# Reading the Basic Face of a Bacterial RNase P Protein

## The covered surface

The surface to cover here is part greasy and part strongly basic. One stretch of helix offers alanines, a tyrosine and a phenylalanine. Beside it run a strand with exposed backbone and a lysine-rich loop, with arginines and lysines scattered around both. It belongs to the target, the ribonuclease P protein component from a gammaproteobacterium, which partners a catalytic RNA in trimming tRNA precursors.

Target sequence: MPNSLHSQVSENPAGFPKNARLLTAHQYSRVFANAKAFRDPLFTLLARTSEADSARLGLVIAKKKVKLSVQRNRIKRVARESFRRERQQLPSLDIILIAGRGMDRADNSALSKAFKRQWHKMSSFYTHTPSSST

The binder is a minibinder of 75 residues, and its starting design is the first parent sequence.

Starting binder sequence: QKEAIILRGVELMRERGASEEAIREFAKGASFMYRLMEENGDVEFDIDEDVIDPNDVPFIASTAALNAFKELFKQ

Structure prediction before any mutation:
């Protein structure tokens, strides 16, 4: 009972709920198996249409690429905040951020602009596909 | 021997009646994940280990096979 009550409460930082996250190895693997890449000099976003009805974000940060834990936590926070602001405007995509070398040297403003650029590219790509999508 | 470890997950999927399409998808995703870890070492995935997903079984089996293999050659 106690663990069930804790899981029902939004315990994610900055209001990042479980339904906005990729949670399991299978969910990550599914994106890795068949994704469209959206590349920045400092990171890559991999995207695939989601099995859920809203967009979800996963994070992959190699300690070799970002050695200090405070920087890894900062990158996670900036990515989650940027995603949270754009999530309702995005198609229902499963998205993985893969941190690149040098990402920790960019400030929050630079990272936020880079993420926003990629959210818009992603949205444009998936909403301008003319086939079975409306 | 990452191919051998992935093949163990594939065998388990076949035993449980998974389609060839699902098996190919597992192999592609698992290969990517293992290659990423090989190239980068310690990698943080933002996974919630308290969430139970039956589709994680092939990944658990592949990890268990790797650990067992390491123990056999630890000497």
């Amino acid at each position: 009972m106690p663990n069930s009550l804790h899981s029902q409460v939004s315990e994610n930082p900055a209001g990042f709920p479980k339904n906005a996250r990729l949670l399991t190895a299978h969910q990550y693997s599914r994106v890795f198996a068949n994704a469209k890449a959206f590349r920045d000099p400092l990171f890559t976003l991999l995207a695939r249409t989601s099995e859920a009805d809203s967009a979800r974000l996963g994070l992959v940060i190699a300690k070799k690429k970002v050695k200090l834990s405070v920087q890894r936590n900062r990158i996670k926070r900036v990515a989650r905040e940027s995603f949270r602001r754009e999530r309702q405007q995005l198609p229902s995509l499963d998205i993985i951020l893969i941190a690149g070398r040098g990402m920790d040297r960019a400030d929050n403003s630079a990272l936020s602009k880079a993420f926003k650029r990629q959210w818009h590219k992603m949205s444009s790509f998936y909403t301008h596909t003319p086939s079975s999508s409306t | 021997q990452k191919e051998a470890i992935i093949l163990r997950g594939v065998e388990l999927m076949r035993e449980r009646g998974a389609s060839e399409e699902a098996i190919r998808e597992f192999a592609k995703g698992a290969s990517f994940m293992y290659r990423l870890m090989e190239e980068n070492g310690d990698v943080e995935f933002d996974i919630d280990e308290d969430v139970i997903d039956p589709n994680d079984v092939p990944f658990i089996a592949s990890t268990a096979a790797l650990n067992a293999f390491k123990e056999l050659f630890k000497q």

In the modelled complex, the binder's helix 2 lies near the target's S29, F32, A33 and R48. Its strand 1 pairs with the target strand around I61, and the loop after it runs past L23 to H26. Helix 3 closes over A25, H26 and S29. All of this is computed: the structures and the binding outcomes below are predictions, not measurements.

Each mutant is compared with the current parent sequence and replaces it only if predicted to be better.

## Helix 2 and the acidic loop

What happens when helix 2 takes the swaps E25L + K28H? This mutant is expected to be a much weaker binder, so the parent sequence stays. In the parent, E25 forms a salt bridge with the target's R48, while the K28 side chain hydrogen-bonds to the backbone of A33 and rests against it. The mutant yields no reliable pose, so its new contacts can't be read. Histidine's shorter reach may be part of the problem, but the two swaps aren't separated.

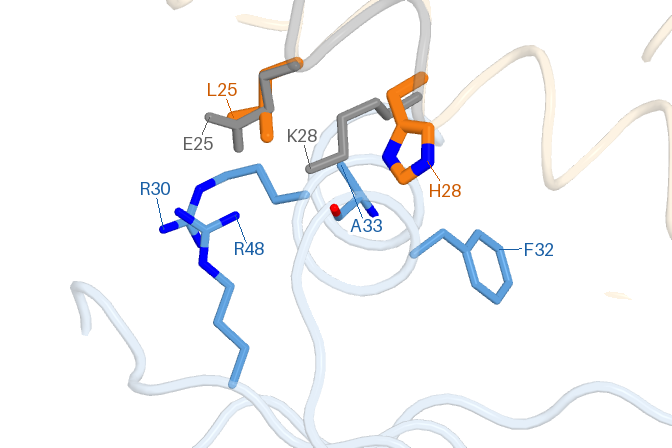
Old side chains in gray and new ones in orange for E25L + K28H, with the target's R30, F32, A33 and R48 in blue. Each close-up shows one of several predicted models, with close polar atoms joined by dashes; some don't hold up in repeat predictions, and the text doesn't count them.

Can the loop give up an acid if helix 2 gains an aromatic ring, as in L36F + D48T? The pair is predicted to impair binding, and neither swap is kept. F36 does gain contact with the target's V60 and I98, where L36 only grazes V60. T48 keeps its backbone pairing with L23 but loses both the packing there and the salt bridge to K18. Threonine has no charge to offer a lysine, which probably hurts. The binder's F32 also loses touch with L46 and I98.

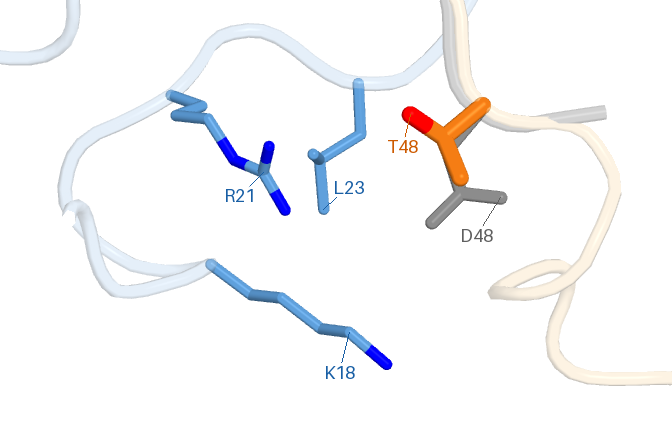
The swap D48T, with the target's K18, R21 and L23.

Next door in the same loop, how does D46A + I47F fare? It is expected to be a weaker binder, and the parent sequence remains. D46 bridges the target's R21 and R80, and its backbone bonds to Y28 and L59; A46 keeps only the bond to Y28. F47 still packs on T24, A25 and Y28 but leaves L23. The likely cost is the missing negative charge between two arginines, though D48 partly compensates by reaching R21.

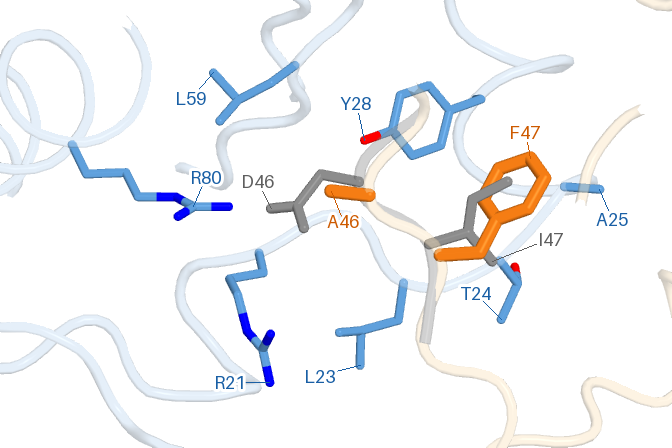
The swaps D46A + I47F, with the target's R21, L23, T24, A25, Y28, L59 and R80.

Would a large ring do better at that loop position, in the mutant E25D + G29T + D46W? This one is predicted to destabilize the complex severely, and it is dropped. No trustworthy pose emerges. In the parent, E25 pairs with R48, G29 sits lightly near the target's S29, F32 and A33, and D46 holds R21 and R80. Tryptophan is bulky and uncharged, so it is a poor stand-in for an acid beside arginines. How much the two helix swaps add is unknown.

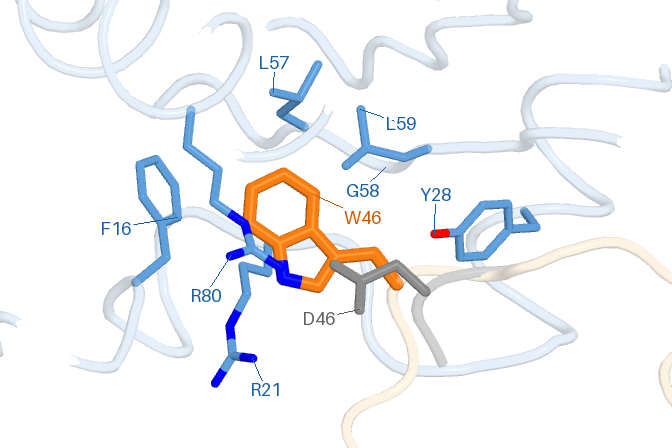
The swap D46W, with the target's F16, R21, Y28, L57, G58, L59 and R80.

## Helix 2, the turn and strand 1

Now consider F32K + D42E + S62G, which touches helix 2, the turn after it and helix 3. This mutant is predicted to improve binding, and all three swaps carry forward in a new parent sequence. The binder's F32 packs on the target's F32, L46 and I98. K32 gives up the last two, yet stays against the target's F32 and adds a side-chain hydrogen bond to its backbone. E42 repeats what D42 does with K63: a salt bridge, packing and backbone pairing. Position 62 touches nothing steadily before or after. Lysine may suit position 32 because its long chain can lie on a ring while its charged end finds a polar partner. The gain still belongs to the set, and nearby M33 and L36 pick up contacts too.

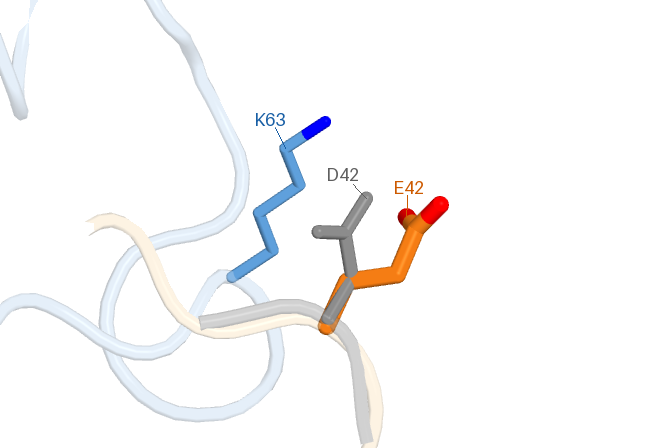
The swap D42E, with the target's K63.

With that parent in place, can uncharged side chains replace three acids, as in E25M + E44S + D46F? The mutant is expected to be a far weaker binder, and the parent holds. Here E25 reaches both R30 and R48. E44 pairs through its backbone with I61 and forms salt bridges with R72 and K76, while D46 again holds R21 and R80. The mutant has no dependable pose to compare. Stripping three negative charges from a basic surface is a plausible cause.

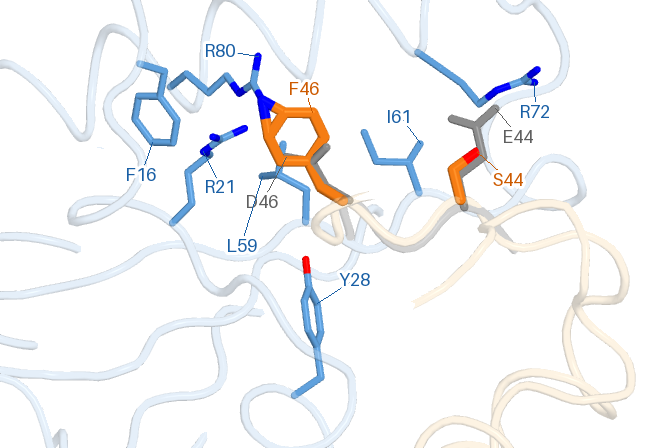
The swaps E44S + D46F, with the target's F16, R21, Y28, L59, I61, R72 and R80.

If charge matters, does keeping it at 46 help, in E25R + D46E + D56Y? Binding is predicted to be badly impaired, and nothing is carried over. Glutamate keeps the acid near R21 and R80 but is longer than aspartate. R25 faces R30 and R48 with a like charge, which probably repels. Y56 replaces an aspartate whose side chain hydrogen-bonds to the backbone of A25 and H26. With no clear pose, the three effects can't be untangled.

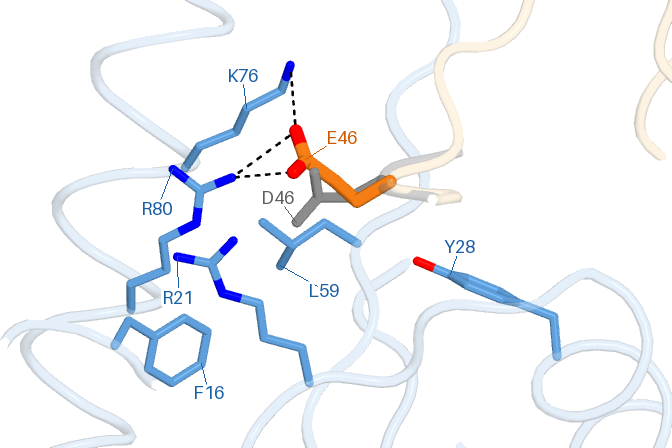
The swap D46E, with the target's F16, R21, Y28, L59, K76 and R80.

## From the end of helix 2 into the strand

How much does the greasy side chain at 47 matter, judged by E38A + I47T? Hardly at all, it seems: the mutant is expected to bind about as well as the parent sequence, which is retained. E38 has no steady contact with the target, and neither does A38. T47 still packs on L23, T24 and Y28, losing only A25. Threonine is smaller than isoleucine but also branched, so it may fill much of the same space.

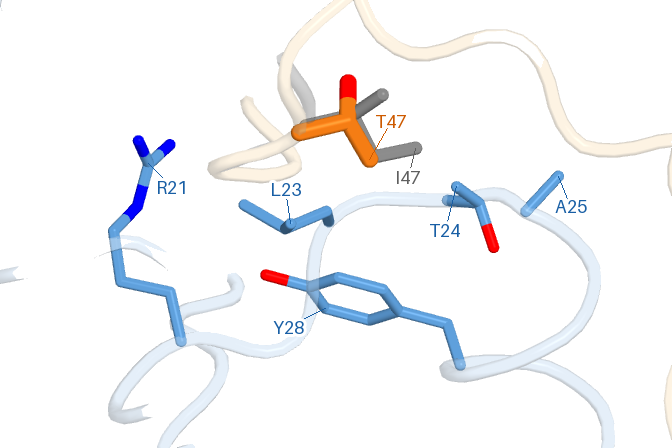
The swap I47T, with the target's R21, L23, T24, A25 and Y28.

What if two lysines come in, through G29K + E44K? The complex is predicted to be strongly destabilized, and the parent stays in place. G29 merely brushes the target's S29, F32 and A33, whereas E44 is central, with salt bridges to R72 and K76. K44 would set a positive charge against two others, so repulsion is the natural suspicion. K29 may contribute as well, and no convincing pose exists to settle it.

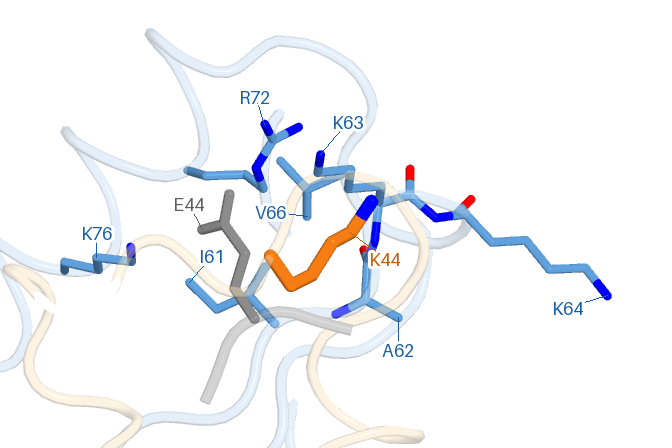
The swap E44K laid onto the earlier design's pose, with the target's I61, A62, K63, K64, V66, R72 and K76.

Can smaller or neutral side chains serve along the turn and strand, as N40A + E42N + E44S? They are expected to give a much weaker binder, and all three are discarded. This time the new pose can be read. A40 loses the hydrogen bond to K65 and only skims A62 and K64. N42 keeps its backbone pairing and packing with K63 but not the salt bridge. S44 loses its salt bridges and its backbone pairing with I61, and D46 loses its bond to L59. Lost negative charge is a likely driver, and the strand pairing loosens with it.

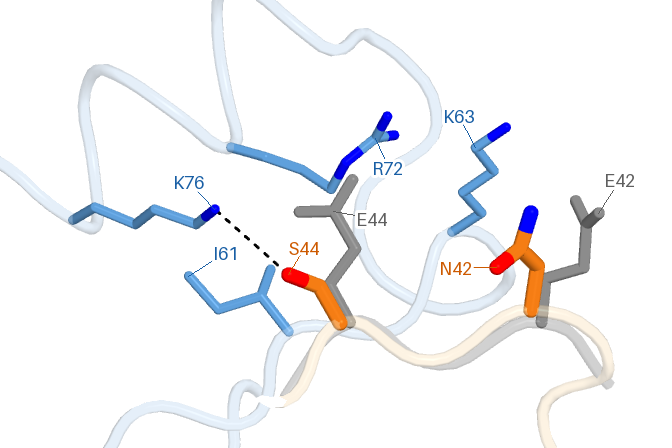
The swaps E42N + E44S, with the target's I61, K63, R72 and K76.

Does helix 2 accept a less charged face, with E25Q + K28F + N40L? The answer is a predicted large loss of binding, and the parent sequence survives. E25 pairs with R30 and R48, K28 hydrogen-bonds to the backbone of A33, and N40 packs on A62 while hydrogen-bonding to K65. Phenylalanine and leucine have no side-chain hydrogen bonds to give, which may explain some of the damage. The mutant's own pose is too uncertain to confirm it.

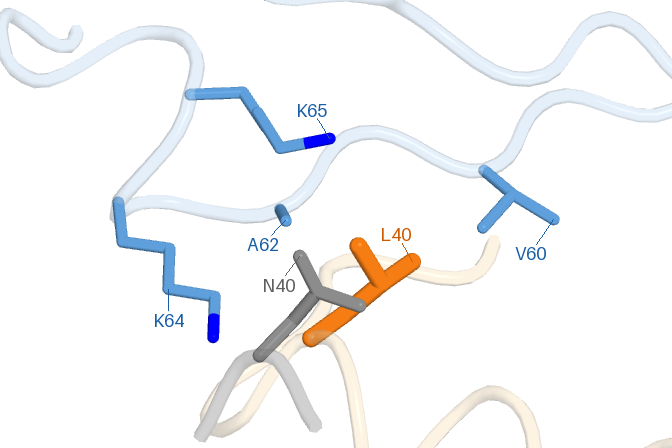
The swap N40L, with the target's V60, A62, K64 and K65.

And the strand with its loop, under E44L + D46N + D48V? This mutant is predicted to destabilize the complex by a wide margin, so the acids remain. In the parent, E44 answers R72 and K76, D46 answers R21 and R80, and D48 answers K18. The replacements are all neutral, and the basic residues probably go unpaired. Again the pose is unreliable, and no single swap can be blamed.

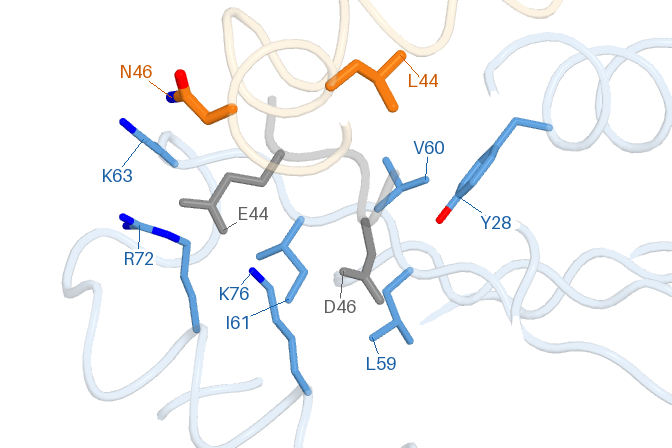
The swaps E44L + D46N laid onto the earlier design's pose, with the target's Y28, L59, V60, I61, K63, R72 and K76.

## Helix 2, the far loop and helix 3

What does a proline do in the middle of helix 2, in E25D + F26P + D53H? The mutant is expected to be a far weaker binder, and it is set aside. F26 only grazes the target's S29, so its direct contacts are a small loss. Proline, however, tends to break or kink a helix, and this helix carries much of the interface. D53 also matters locally, since it packs on and hydrogen-bonds to T24. No solid pose shows which change does the harm.

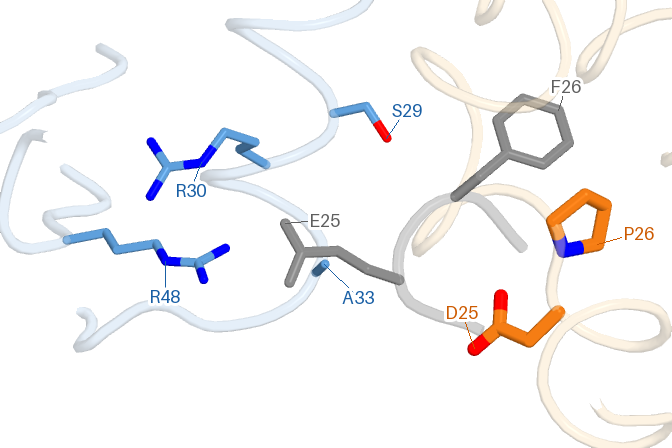
The swaps E25D + F26P laid onto the earlier design's pose, with the target's S29, R30, A33 and R48.

Where the loop meets helix 3, is D56L + F59Y an improvement? It is predicted to impair binding, and the parent sequence is kept. L56 packs on H26, but it can't replace the aspartate's side-chain hydrogen bonds to the backbone of A25 and H26. Y59 has no steady contact, whereas F59 packs on A25, H26 and S29. New contacts from D53 to H26 and F73 to A25 evidently don't make up for this. Leucine's inability to hydrogen-bond may be one factor.

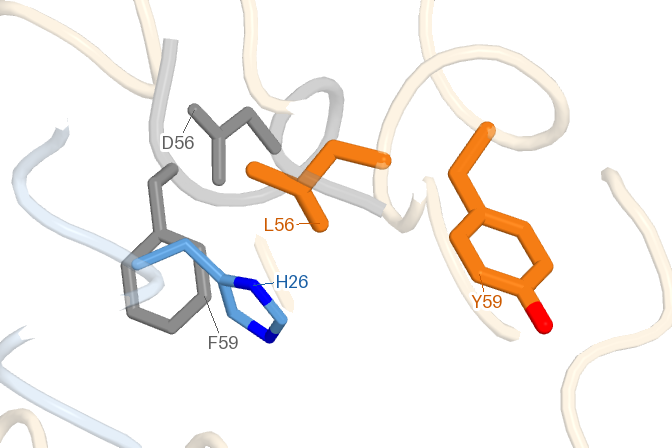
The swaps D56L + F59Y, with the old binder laid onto the new pose and the target's H26.

Is a tyrosine as good as a phenylalanine on the strand, in E25S + N40H + F45Y? The mutant as a whole is expected to bind much more weakly, and is rejected. Y45 itself keeps all the packing of F45, on the target's Y28, F32 and V60. The visible losses are elsewhere: S25 no longer forms salt bridges with R30 and R48, H40 drops K65, and L36 leaves V60 and I98. Serine's lack of charge offers a partial explanation.

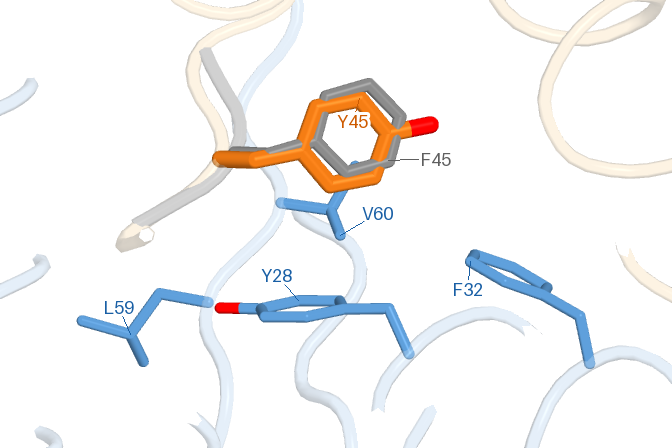
The swap F45Y, with the target's Y28, F32, L59 and V60.

What about E21A + P58N, far apart on helices 2 and 3? This mutant is predicted to improve binding greatly, and both swaps enter the parent sequence. Position 21 has no steady target contact either way. N58 packs on H26, which P58 doesn't touch, while F59 gains T24 and L66 gains A25. There are losses too, including K32's hydrogen bond to the backbone of the target's F32. These contacts alone don't explain so large a gain, or divide it between the swaps.

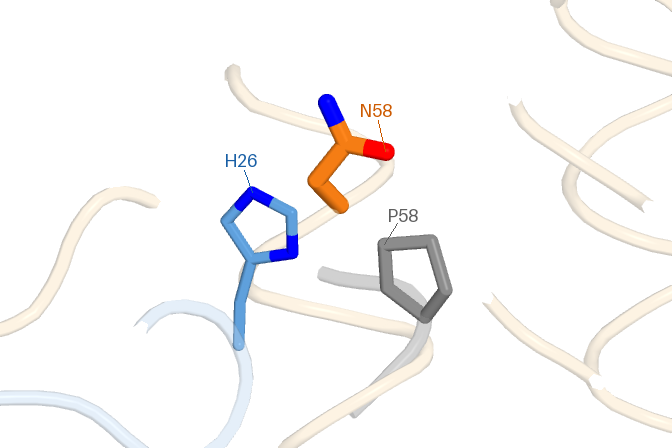
The swap P58N, with the old binder laid onto the new pose and the target's H26.

In this new parent, do greasy side chains work at both ends of the contact, as E25L + I47V? The mutant is expected to be neither clearly stronger nor clearly weaker, so the parent sequence stands. L25 loses the salt bridge with R48 but packs on R30 and A33. V47 keeps T24 and Y28 and lets go of A25. Leucine's new packing may offset the lost charge pair.

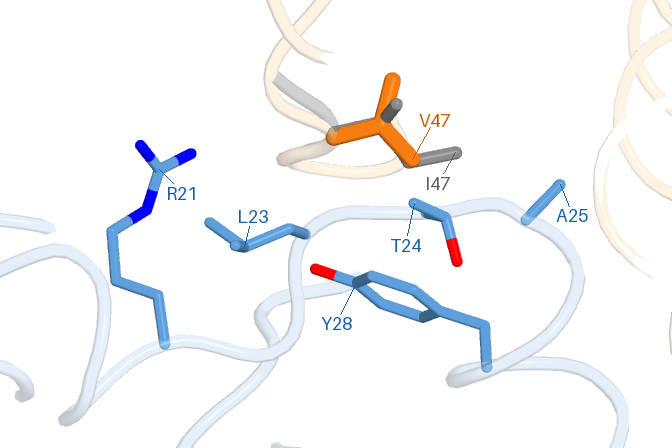
The swap I47V, with the target's R21, L23, T24, A25 and Y28.

## The complete complex

The best design therefore carries E21A + F32K + D42E + P58N + S62G, and is predicted to bind far more strongly than the starting design.

Final binder sequence: QKEAIILRGVELMRERGASEAAIREFAKGASKMYRLMEENGEVEFDIDEDVIDPNDVNFIAGTAALNAFKELFKQ

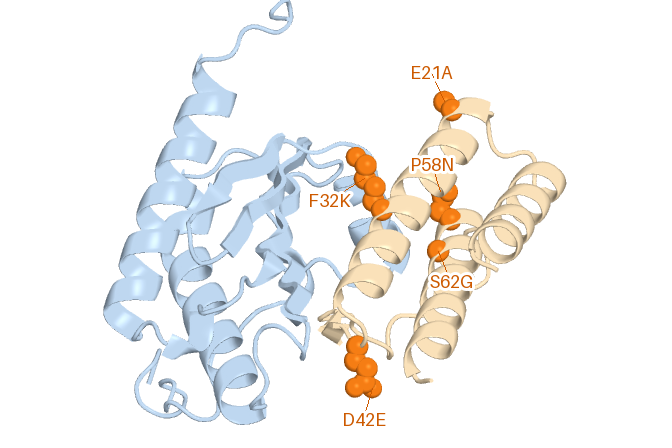
The whole final complex, with the target in pale blue, the binder in pale orange, and the side chains that differ from the start as orange spheres.

## What this target wants from a binder

The predictions favor a line of acids facing the target's basic residues: glutamate at 42 for K63, glutamate at 44 for R72 and K76, and aspartates at 46 and 48 for R21, R80 and K18. Every mutant that neutralizes one of the last three is predicted to be worse, though always alongside other swaps. Even glutamate at 46 appears only in a failing combination, so aspartate is the safer choice there.

On helix 2, the predictions favor lysine at 28 and asparagine at 40, since all the replacements tried there come in much weaker mutants. Lysine at 32 arrives with a gain, but shares it. Position 25 is less settled: glutamate pairs with R48, yet leucine holds even in the final background when joined with I47V.

The greasy center favors phenylalanine at 45 and a branched side chain at 47, where isoleucine, threonine and valine look nearly interchangeable. Near H26, aspartate at 56, phenylalanine at 59 and asparagine at 58 are the favored set, with the credit for 58 still shared with E21A.

What to avoid follows from the same surface: positive charge at 25 or 44, bulky neutral rings at 46, and proline within helix 2. Each of these warnings comes from swaps made in company, so each is a strong suspicion, not an isolated result.